User: How can a small protein hold a site made largely of loops, where small side chains and exposed backbone lie among charged groups? The target is a WecB/TagA/CpsF family glycosyl transferase from Pseudomonadota, and the design is a 64-residue minibinder.

Target sequence: MVEPLDPLTRFENSPKRRVGDVDVDCVSRADLVAWCAADIAAARHPPRLVMDLNGHALSLARRDPAYRACLAAADIVHADGGFLVTLSRHRAGPAIPERSATTDMIHDFARAFSDGTGSFYLLGGPEEINAACARELRRRYPGLAIAGRRHGFFGHEDEHGIIDHINRSGADIVWIGLGKPREQAIARRWRDRLTARWVITCGGCFNYVTGHYRRAPGWMQRANLEWLHRLCTDPRRLARRYAVTSPHALWIALHG

Starting binder: MDLLTPEQLKRFKELFSKKAGLNKRNERLEAEAPYKGTPEDFEKLAKEFEELRKEIEEFWKKVL

Predicted complex (target, then binder):
């Protein structure tokens, strides 16, 4: 653990750039890890809201003022979409140094905190996926502390109990994998009630940690693709989503 | 300029070693909850996390 000159202020002036309706932090994956380590070391409060931006998120921000307000309230917005990185190199302003996909970040953070000094809480997904994600992280990073976990199928009436569980566990980093826009709304709404240092929205990240989305085609065929197919949702709904959001996100990034 | 003296760095490492220990104890309680971990055990652990957080805050007040 290498400490910077001043762990309390080193990262406060990270460069930002405007993409469509959203200000994006121009930070690397290593910057994000170091920033989190500094916040944990300082026991800073309130938690930082760390939100991922991809094409879907950019398109949604244009159409949904409440979602846009959540992104505006975030302390860090990082580039989860590769095209955002490439496009930043073609326009004036600071370049985004690399893609910081949440599916890579969770491994970066798990490795960095494998000494047990930064603990994870995993919120979201079906119970099976959430539990499997915790098991896989423990297997890969035996020194990582998983403070707790909770599946994502809950209503407003459950929120106090979940917040209490997170806080009593001493969790430093809360990973919220509930999907957009719900995860951003919850992260913003819960921030001041959480004692964690970082709250990271990560969408479907847990599915990638478990390998459910990256299984080989032949392996998937033998493993009964019906349940995986249902988890990946209706193919028509998925295809329609790409057809609408991808062109819209590109248009916003190029013109706005 | 050095942010932490050798003595402050030693204290910082002690605090975060303590933190790692509390994290391990929480994991054991969570794994054993159906059989051994009681609500009182979790409450005691939560209080120890809170005390540690205060010690870390006090540490930084003295440094800064």
């Amino acid at each position: 653990m290498v400490e910077p000159l001043d762990p309390l202020t080193r990262f406060e002036n990270s460069p930002k750039r405007r993409v469509g309706d959203v200000d994006v932090d121009c930070v690397s994956r290593a910057d994000l890890v170091a920033w989190c380590a500094a916040d944990i070391a300082a026991a800073r409060h309130p938690p930082r809201l760390v939100m991922d931006l991809n094409g879907h998120a950019l398109s949604l921000a244009r159409r949904d003022p409440a979602y846009r307000a959540c992104l505006a309230a975030a302390d860090i917005v990082h580039a989860d979409g590769g095209f955002l990185v490439t496009l930043s190199r073609h326009r004036a302003g600071p370049a985004i140094p690399e893609r910081s996909a949440t599916t890579d970040m969770i491994h970066d953070f798990a490795r960095a905190f494998s000494d047990g000094t930064g603990s994870f809480y995993l919120l979201g997904g079906p119970e099976e996926i959430n539990a499997a994600c915790a098991r896989e992280l423990r297997r890969r990073y035996p020194g990582l502390a998983i403070a707790g976990r909770r599946h994502g199928f809950f209503g407003h009436e459950d929120e106090h109990g979940i917040i209490d569980h997170i806080n009593r566990s001493g969790a430093d980093i809360v990973w919220i994998g509930l999907g957009k826009p719900r995860e951003q709304a919850i992260a913003r709404r819960w921030r001041d009630r959480l004692t964690a240092r970082w709250v990271i929205t990560c969408g479907g990240c847990f599915n990638y940690v478990t390998g459910h989305y990256r299984r080989a085609p032949g392996w998937m065929q033998r493993a009964n693709l019906e349940w995986l197919h249902r988890l990946c949702t209706d193919p028509r709904r998925l295809a329609r989503r790409y057809a609408v959001t991808s062109p819209h996100a590109l248009w916003i990034a190029l013109h706005g | 300029m050095d942010l932490l003296t050798p003595e402050q760095l030693k204290r910082f490492k002690e605090l975060f070693s303590k933190k790692a220990g509390l994290n391990k104890r929480n994991e054991r309680l969570e794994a054993e909850a159906p059989y051994k971990g009681t609500p009182e055990d979790f409450e005691k652990l939560a209080k120890e996390f809170e005390e540690l957080r205060k010690e870390i805050e006090e540490f930084w007040k003295k440094v800064l």

Advisor: It has to fit the surface closely and give the polar groups it covers new partners in place of water. Every structure and every change in binding described here is a computational prediction, unconfirmed by measurement.

User: What does Leu3Lys do to the binder?

Advisor: Leu3 lies in the binder's N-terminal loop, and its contacts are unknown because the starting design cannot be placed reliably on the target. The mutant outperforms the start in silico and becomes the running best. Lys3 only grazes target Leu8, so contacts explain little, though a charged side chain may suit a mostly exposed position.

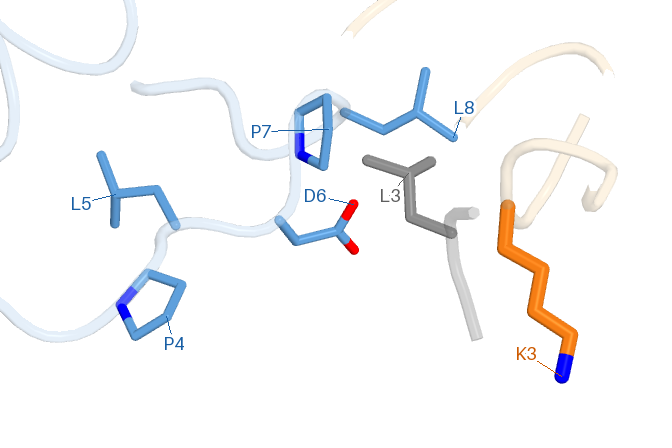
Leu3Lys is shown near target Asp6, Pro7 and Leu8, with the old side chain gray, the new one orange and the target's residues blue. Only one of the repeated predictions is pictured each time, with dashes for its possible hydrogen bonds; the description keeps to bonds found in a majority of the models.

User: With Lys3 carried forward, what about Glu27Asp?

Advisor: Glu27, in the binder's first helix, rests against target Arg138, forms a salt bridge with it and hydrogen-bonds to the backbone of target Ile146. The mutation is computed to be strongly unfavorable. No dependable binding mode emerges. Aspartate keeps the charge but is one carbon shorter, and probably cannot reach both partners.

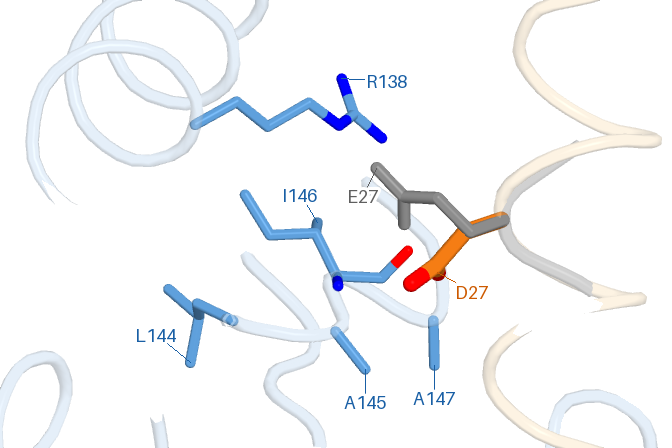
Glu27Asp is overlaid on the earlier pose, beside target Arg138 and Ile146.

User: And Leu4Val?

Advisor: Leu4, in the binder's opening loop, sits against target Pro7 and Leu8. This mutant underperforms the running best by a wide margin in silico. Its placement is uncertain, and the shorter valine may fall short of that nonpolar patch.

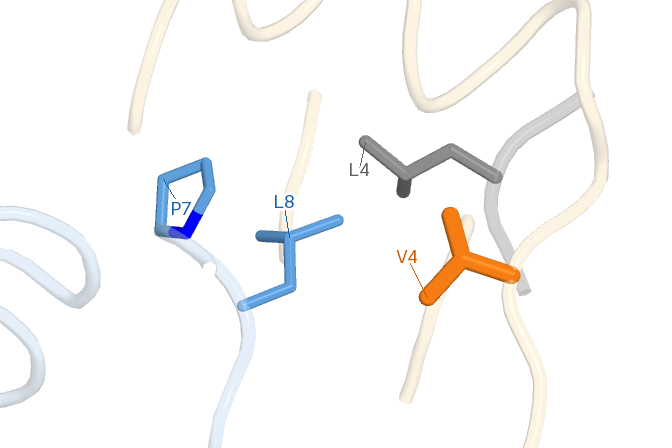
Leu4Val appears with target Pro7 and Leu8.

User: How does Arg53Thr fare in the second helix?

Advisor: Binder Arg53 makes only glancing contact with target Arg197. Threonine is computed to be highly unfavorable. The complex is no longer well defined, and so faint an original contact does not explain the loss.

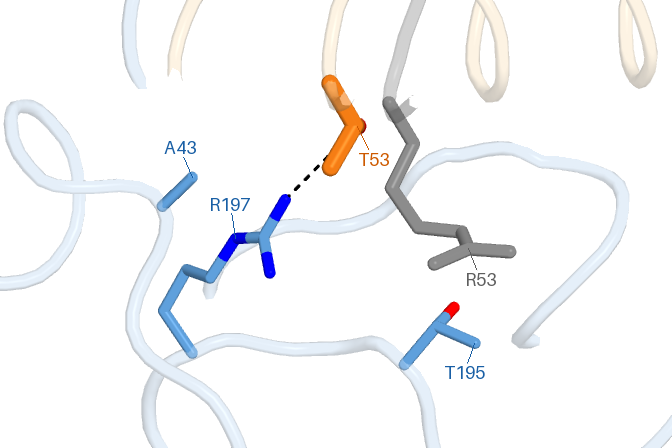
Arg53Thr is drawn with target Ala43, Thr195 and Arg197.

User: What happens with Leu9Pro?

Advisor: Leu9, early in the binder's first helix, brushes target Pro7. In silico, the mutant greatly underperforms the running best. It has no clear position on the target. Proline lacks a backbone amide hydrogen and may distort the helix.

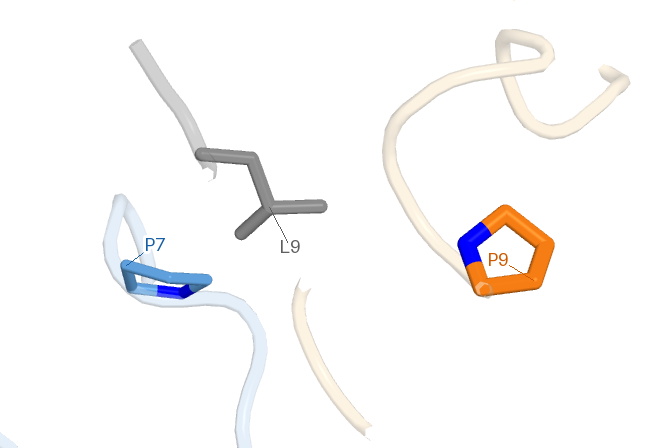
Leu9Pro is superimposed on the earlier pose, near target Pro7.

User: What about Phe12Trp?

Advisor: From the binder's first helix, Phe12 presses against target Pro7 and Ala41. Tryptophan is computed to be very unfavorable here. Its contacts cannot be assigned reliably, but the double ring may be too large for the space phenylalanine fills.

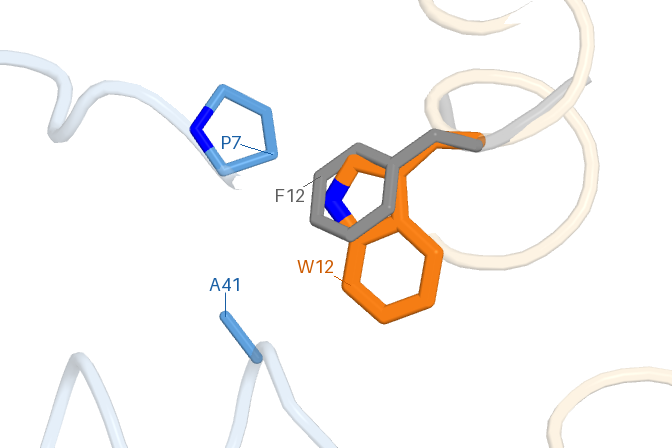
Phe12Trp is laid onto the earlier pose, with target Pro7 and Ala41.

User: And Phe49Ala?

Advisor: Phe49, on the binder's second helix, covers target Ser169 and Gly170. The mutant underperforms heavily in silico. It finds no convincing fit, perhaps because a methyl group cannot replace a broad ring lying over such small residues.

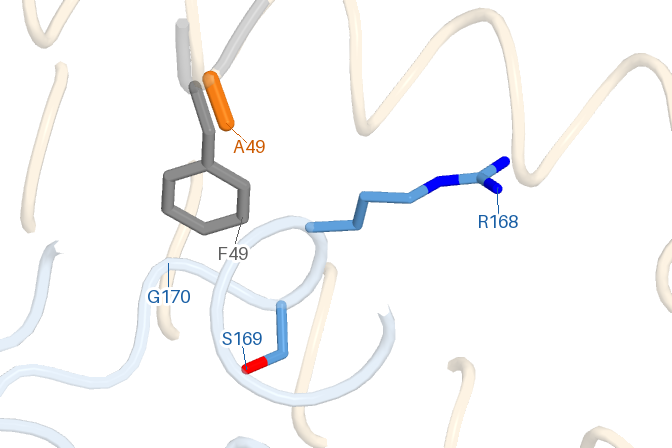
Phe49Ala is set on the earlier pose, beside target Arg168, Ser169 and Gly170.

User: Returning to the opening loop, what does Leu4Met do?

Advisor: It replaces the binder leucine that meets target Pro7 and Leu8. The change is computed to be strongly unfavorable, and leaves the binding mode unresolved. Since a shorter and a longer nonpolar side chain both lose, leucine's particular shape seems to matter.

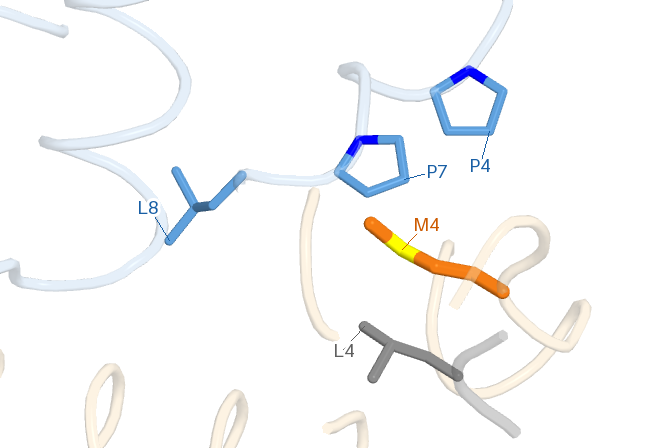
Leu4Met is shown with target Pro4, Pro7 and Leu8.

User: How about Glu27Trp?

Advisor: Binder Glu27 links target Arg138 to the backbone of target Ile146. The mutant underperforms in silico, though less severely than Glu27Asp. It too cannot be placed with confidence, so that difference is unexplained. Both results suggest that the position needs charge and reach together.

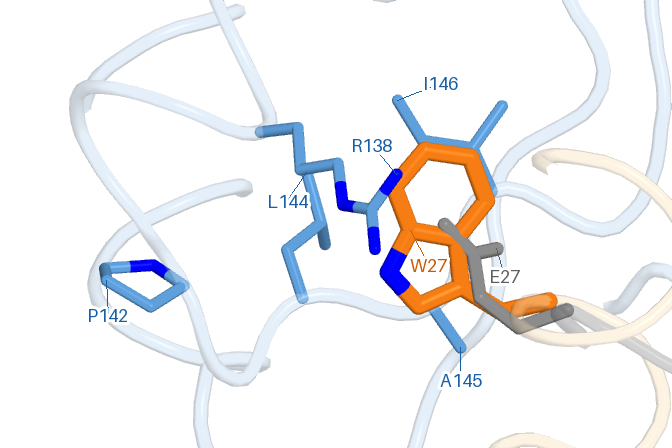
Glu27Trp appears among target Arg138, Pro142, Ala145 and Ile146.

User: What does Phe49Asn give?

Advisor: This exchanges the binder's ring over target Ser169 and Gly170 for a small amide. It is computed to be very unfavorable, with no trustworthy arrangement of the complex. As with alanine, lost contact area is the likely cause.

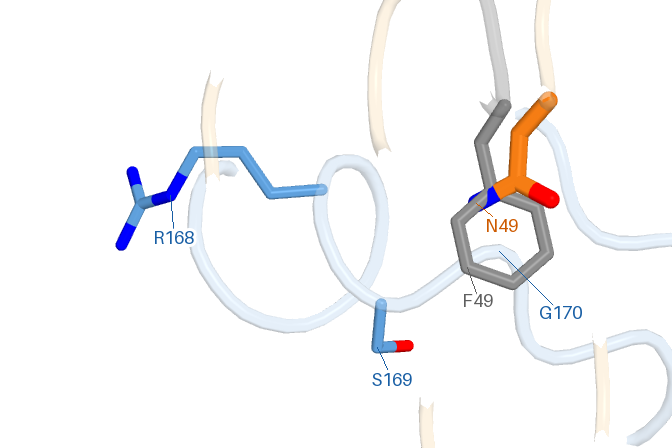
Phe49Asn is drawn beside target Arg168, Ser169 and Gly170.

User: And Asn26Gln?

Advisor: Asn26, in the binder's first helix, hydrogen-bonds to the backbone of target Ala147. Against the running best, the mutant underperforms sharply in silico. Its docking is uncertain. Glutamine offers the same amide, but its extra carbon probably moves that group out of line with a backbone partner that cannot easily adjust.

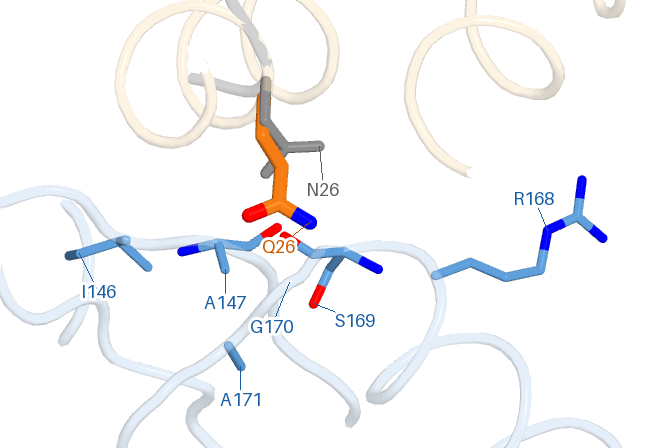
Asn26Gln is overlaid on the earlier pose, near target Ile146, Ala147 and Ser169.

User: What about Phe16Leu?

Advisor: Binder Phe16, a helical turn beyond Phe12, leans on target Ile40 and Ala41. Leucine is computed to be highly unfavorable. No reliable interface results, which suggests that this patch needs the ring's size or flatness as well as its nonpolar character.

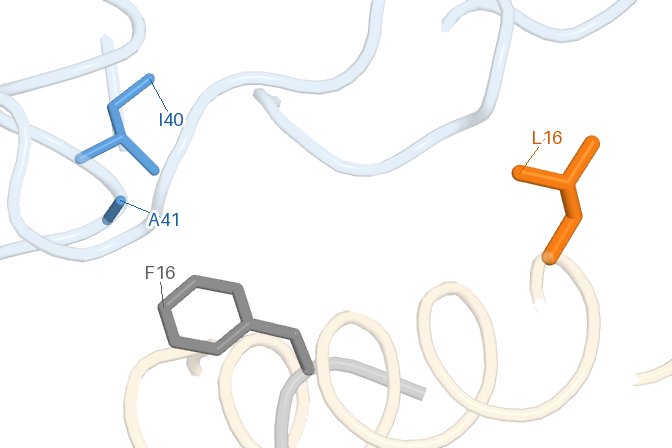
Phe16Leu is superimposed on the earlier pose, with target Ile40 and Ala41.

User: How does Lys3Ile compare?

Advisor: Lys3, in the binder's opening loop, just skims target Leu8. The mutant underperforms by a large margin in silico, so lysine stays. Like the original leucine, isoleucine leaves the binder without a settled placement, consistent with a position that disfavors greasy side chains.

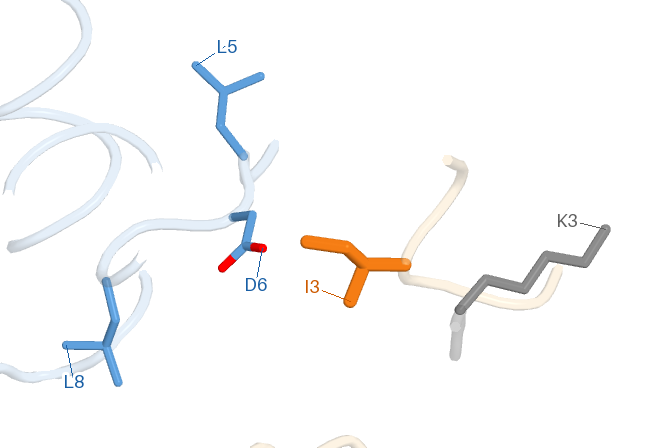
Lys3Ile is shown near target Leu5, Asp6 and Leu8.

User: And Ile56Tyr?

Advisor: Ile56, in the binder's second helix, nestles against target Ala43. The mutation is computed to be strongly unfavorable. New contacts cannot be read with confidence, but the long phenol side chain may crowd the target or the binder's own helices.

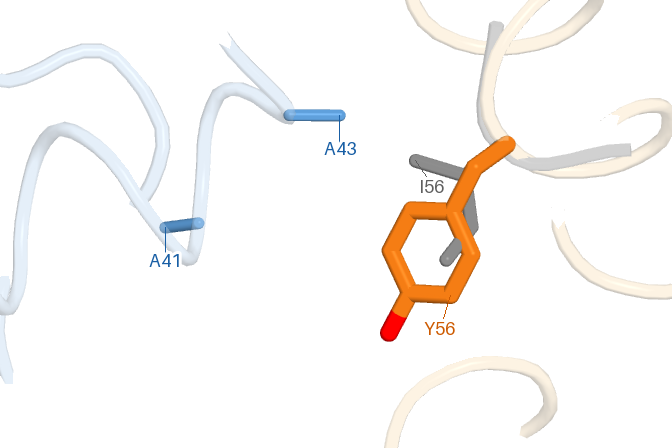
Ile56Tyr is laid onto the earlier pose, beside target Ala41 and Ala43.

User: What does Glu32Asp do?

Advisor: Glu32 lies in the loop after the binder's first helix and has no lasting contact with the target. The mutant outperforms the running best in silico and takes its place. Asp32 has no steady partner either, but binder Phe16 now meets target Thr117, and binder Glu27 settles against target Ile146. The effect looks indirect, perhaps through the way aspartate shapes the end of the helix.

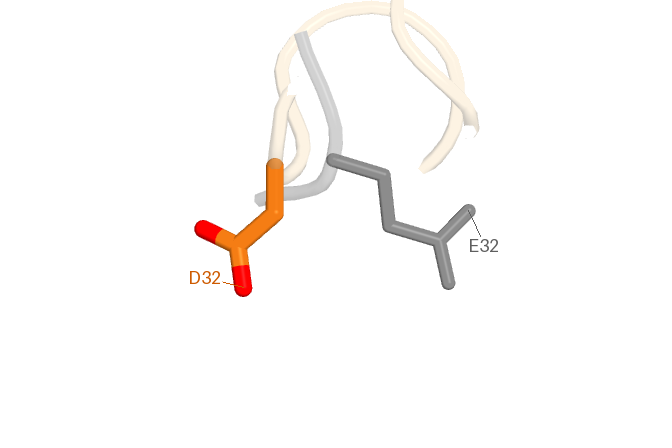
Glu32Asp is shown with no target residue close enough to draw.

User: With Lys3 and Asp32 in the binder, what about Ala31Phe?

Advisor: Ala31, at the end of the binder's first helix, makes no consistent target contact. Phenylalanine is computed to be strongly favorable, making this mutant the running best. The ring lies against target Arg138, Ile146, Gly148 and Arg149. Binder Asn23 also gains contact with target Ser119, and binder Lys24 hydrogen-bonds to the backbone of target Pro142 and Leu144. The ring probably covers a surface that alanine could not reach, helping to seat the helix.

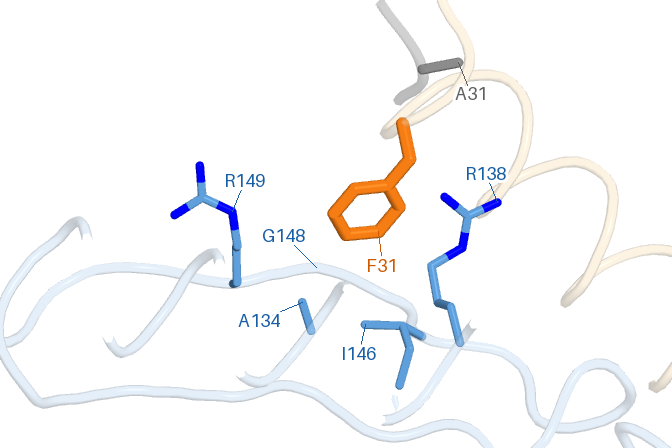
Ala31Phe appears among target Ala134, Arg138, Ile146, Gly148 and Arg149.

User: And Asn23Leu on that background?

Advisor: Asn23, in the binder's first helix, hydrogen-bonds to the backbone of target Gly116 and touches target Ser119 and Ala145. The mutant greatly underperforms in silico, so asparagine stays. Leu23 keeps target Ser119 and reaches target Gly170, but cannot make the hydrogen bond. Although binder Arg53 picks up target Thr195, binder Phe16 and Lys19 lose target Thr117, and binder Ala20 loses target Gly116. The amide likely holds that target loop against the helix.

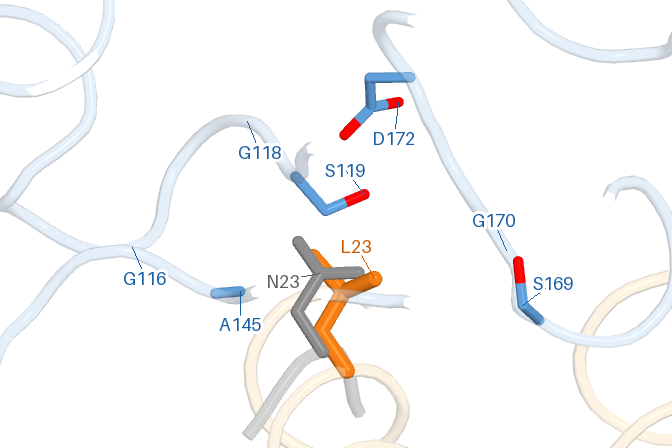
Asn23Leu is drawn with target Gly116, Ser119, Ala145 and Gly170.

User: Which design is best overall?

Advisor: The Leu3Lys/Ala31Phe/Glu32Asp mutant, which far outperforms the start in silico and has a confidently predicted interface.

Its sequence: MDKLTPEQLKRFKELFSKKAGLNKRNERLEFDAPYKGTPEDFEKLAKEFEELRKEIEEFWKKVL

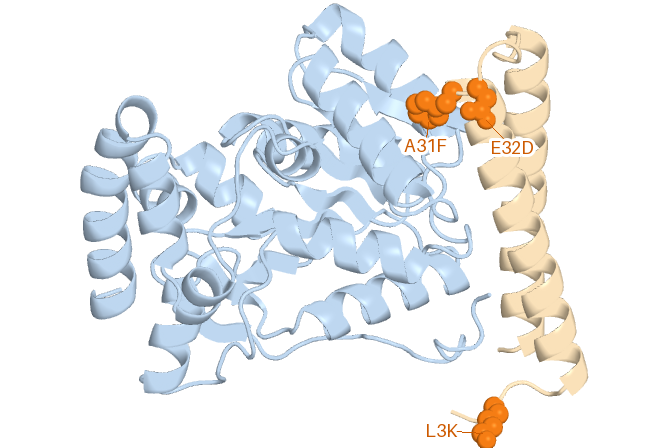
The whole final complex shows the target in pale blue and the binder in pale orange, with side chains that differ from the start as orange spheres.

User: What does this target want from a binder?

Advisor: The predictions favor closely sized nonpolar side chains over target Pro7, Leu8 and Ile40 to Ala43, supplied by binder Leu4, Phe12, Phe16, Ile56 and the unvaried Trp60. They also favor flat rings over glycines, with binder Phe31 on target Gly148 and binder Phe49 on target Gly170.

Along the first helix, they favor polar side chains that reach the target's backbone: binder Asn23, Lys24, Asn26 and Glu27. Modelled salt bridges join binder Lys19 to target Asp172, binder Glu43 to target Arg168, and binder Glu27 to target Arg138, which also pairs with binder Asp32 in the final complex. At the binder's edge, Lys3 and Arg53 are preferred despite their light contacts.

The predictions argue against putting proline in the first helix, resizing nonpolar side chains that already fit, and changing the length or polarity of those that bond to the target's backbone, even when the swap looks conservative.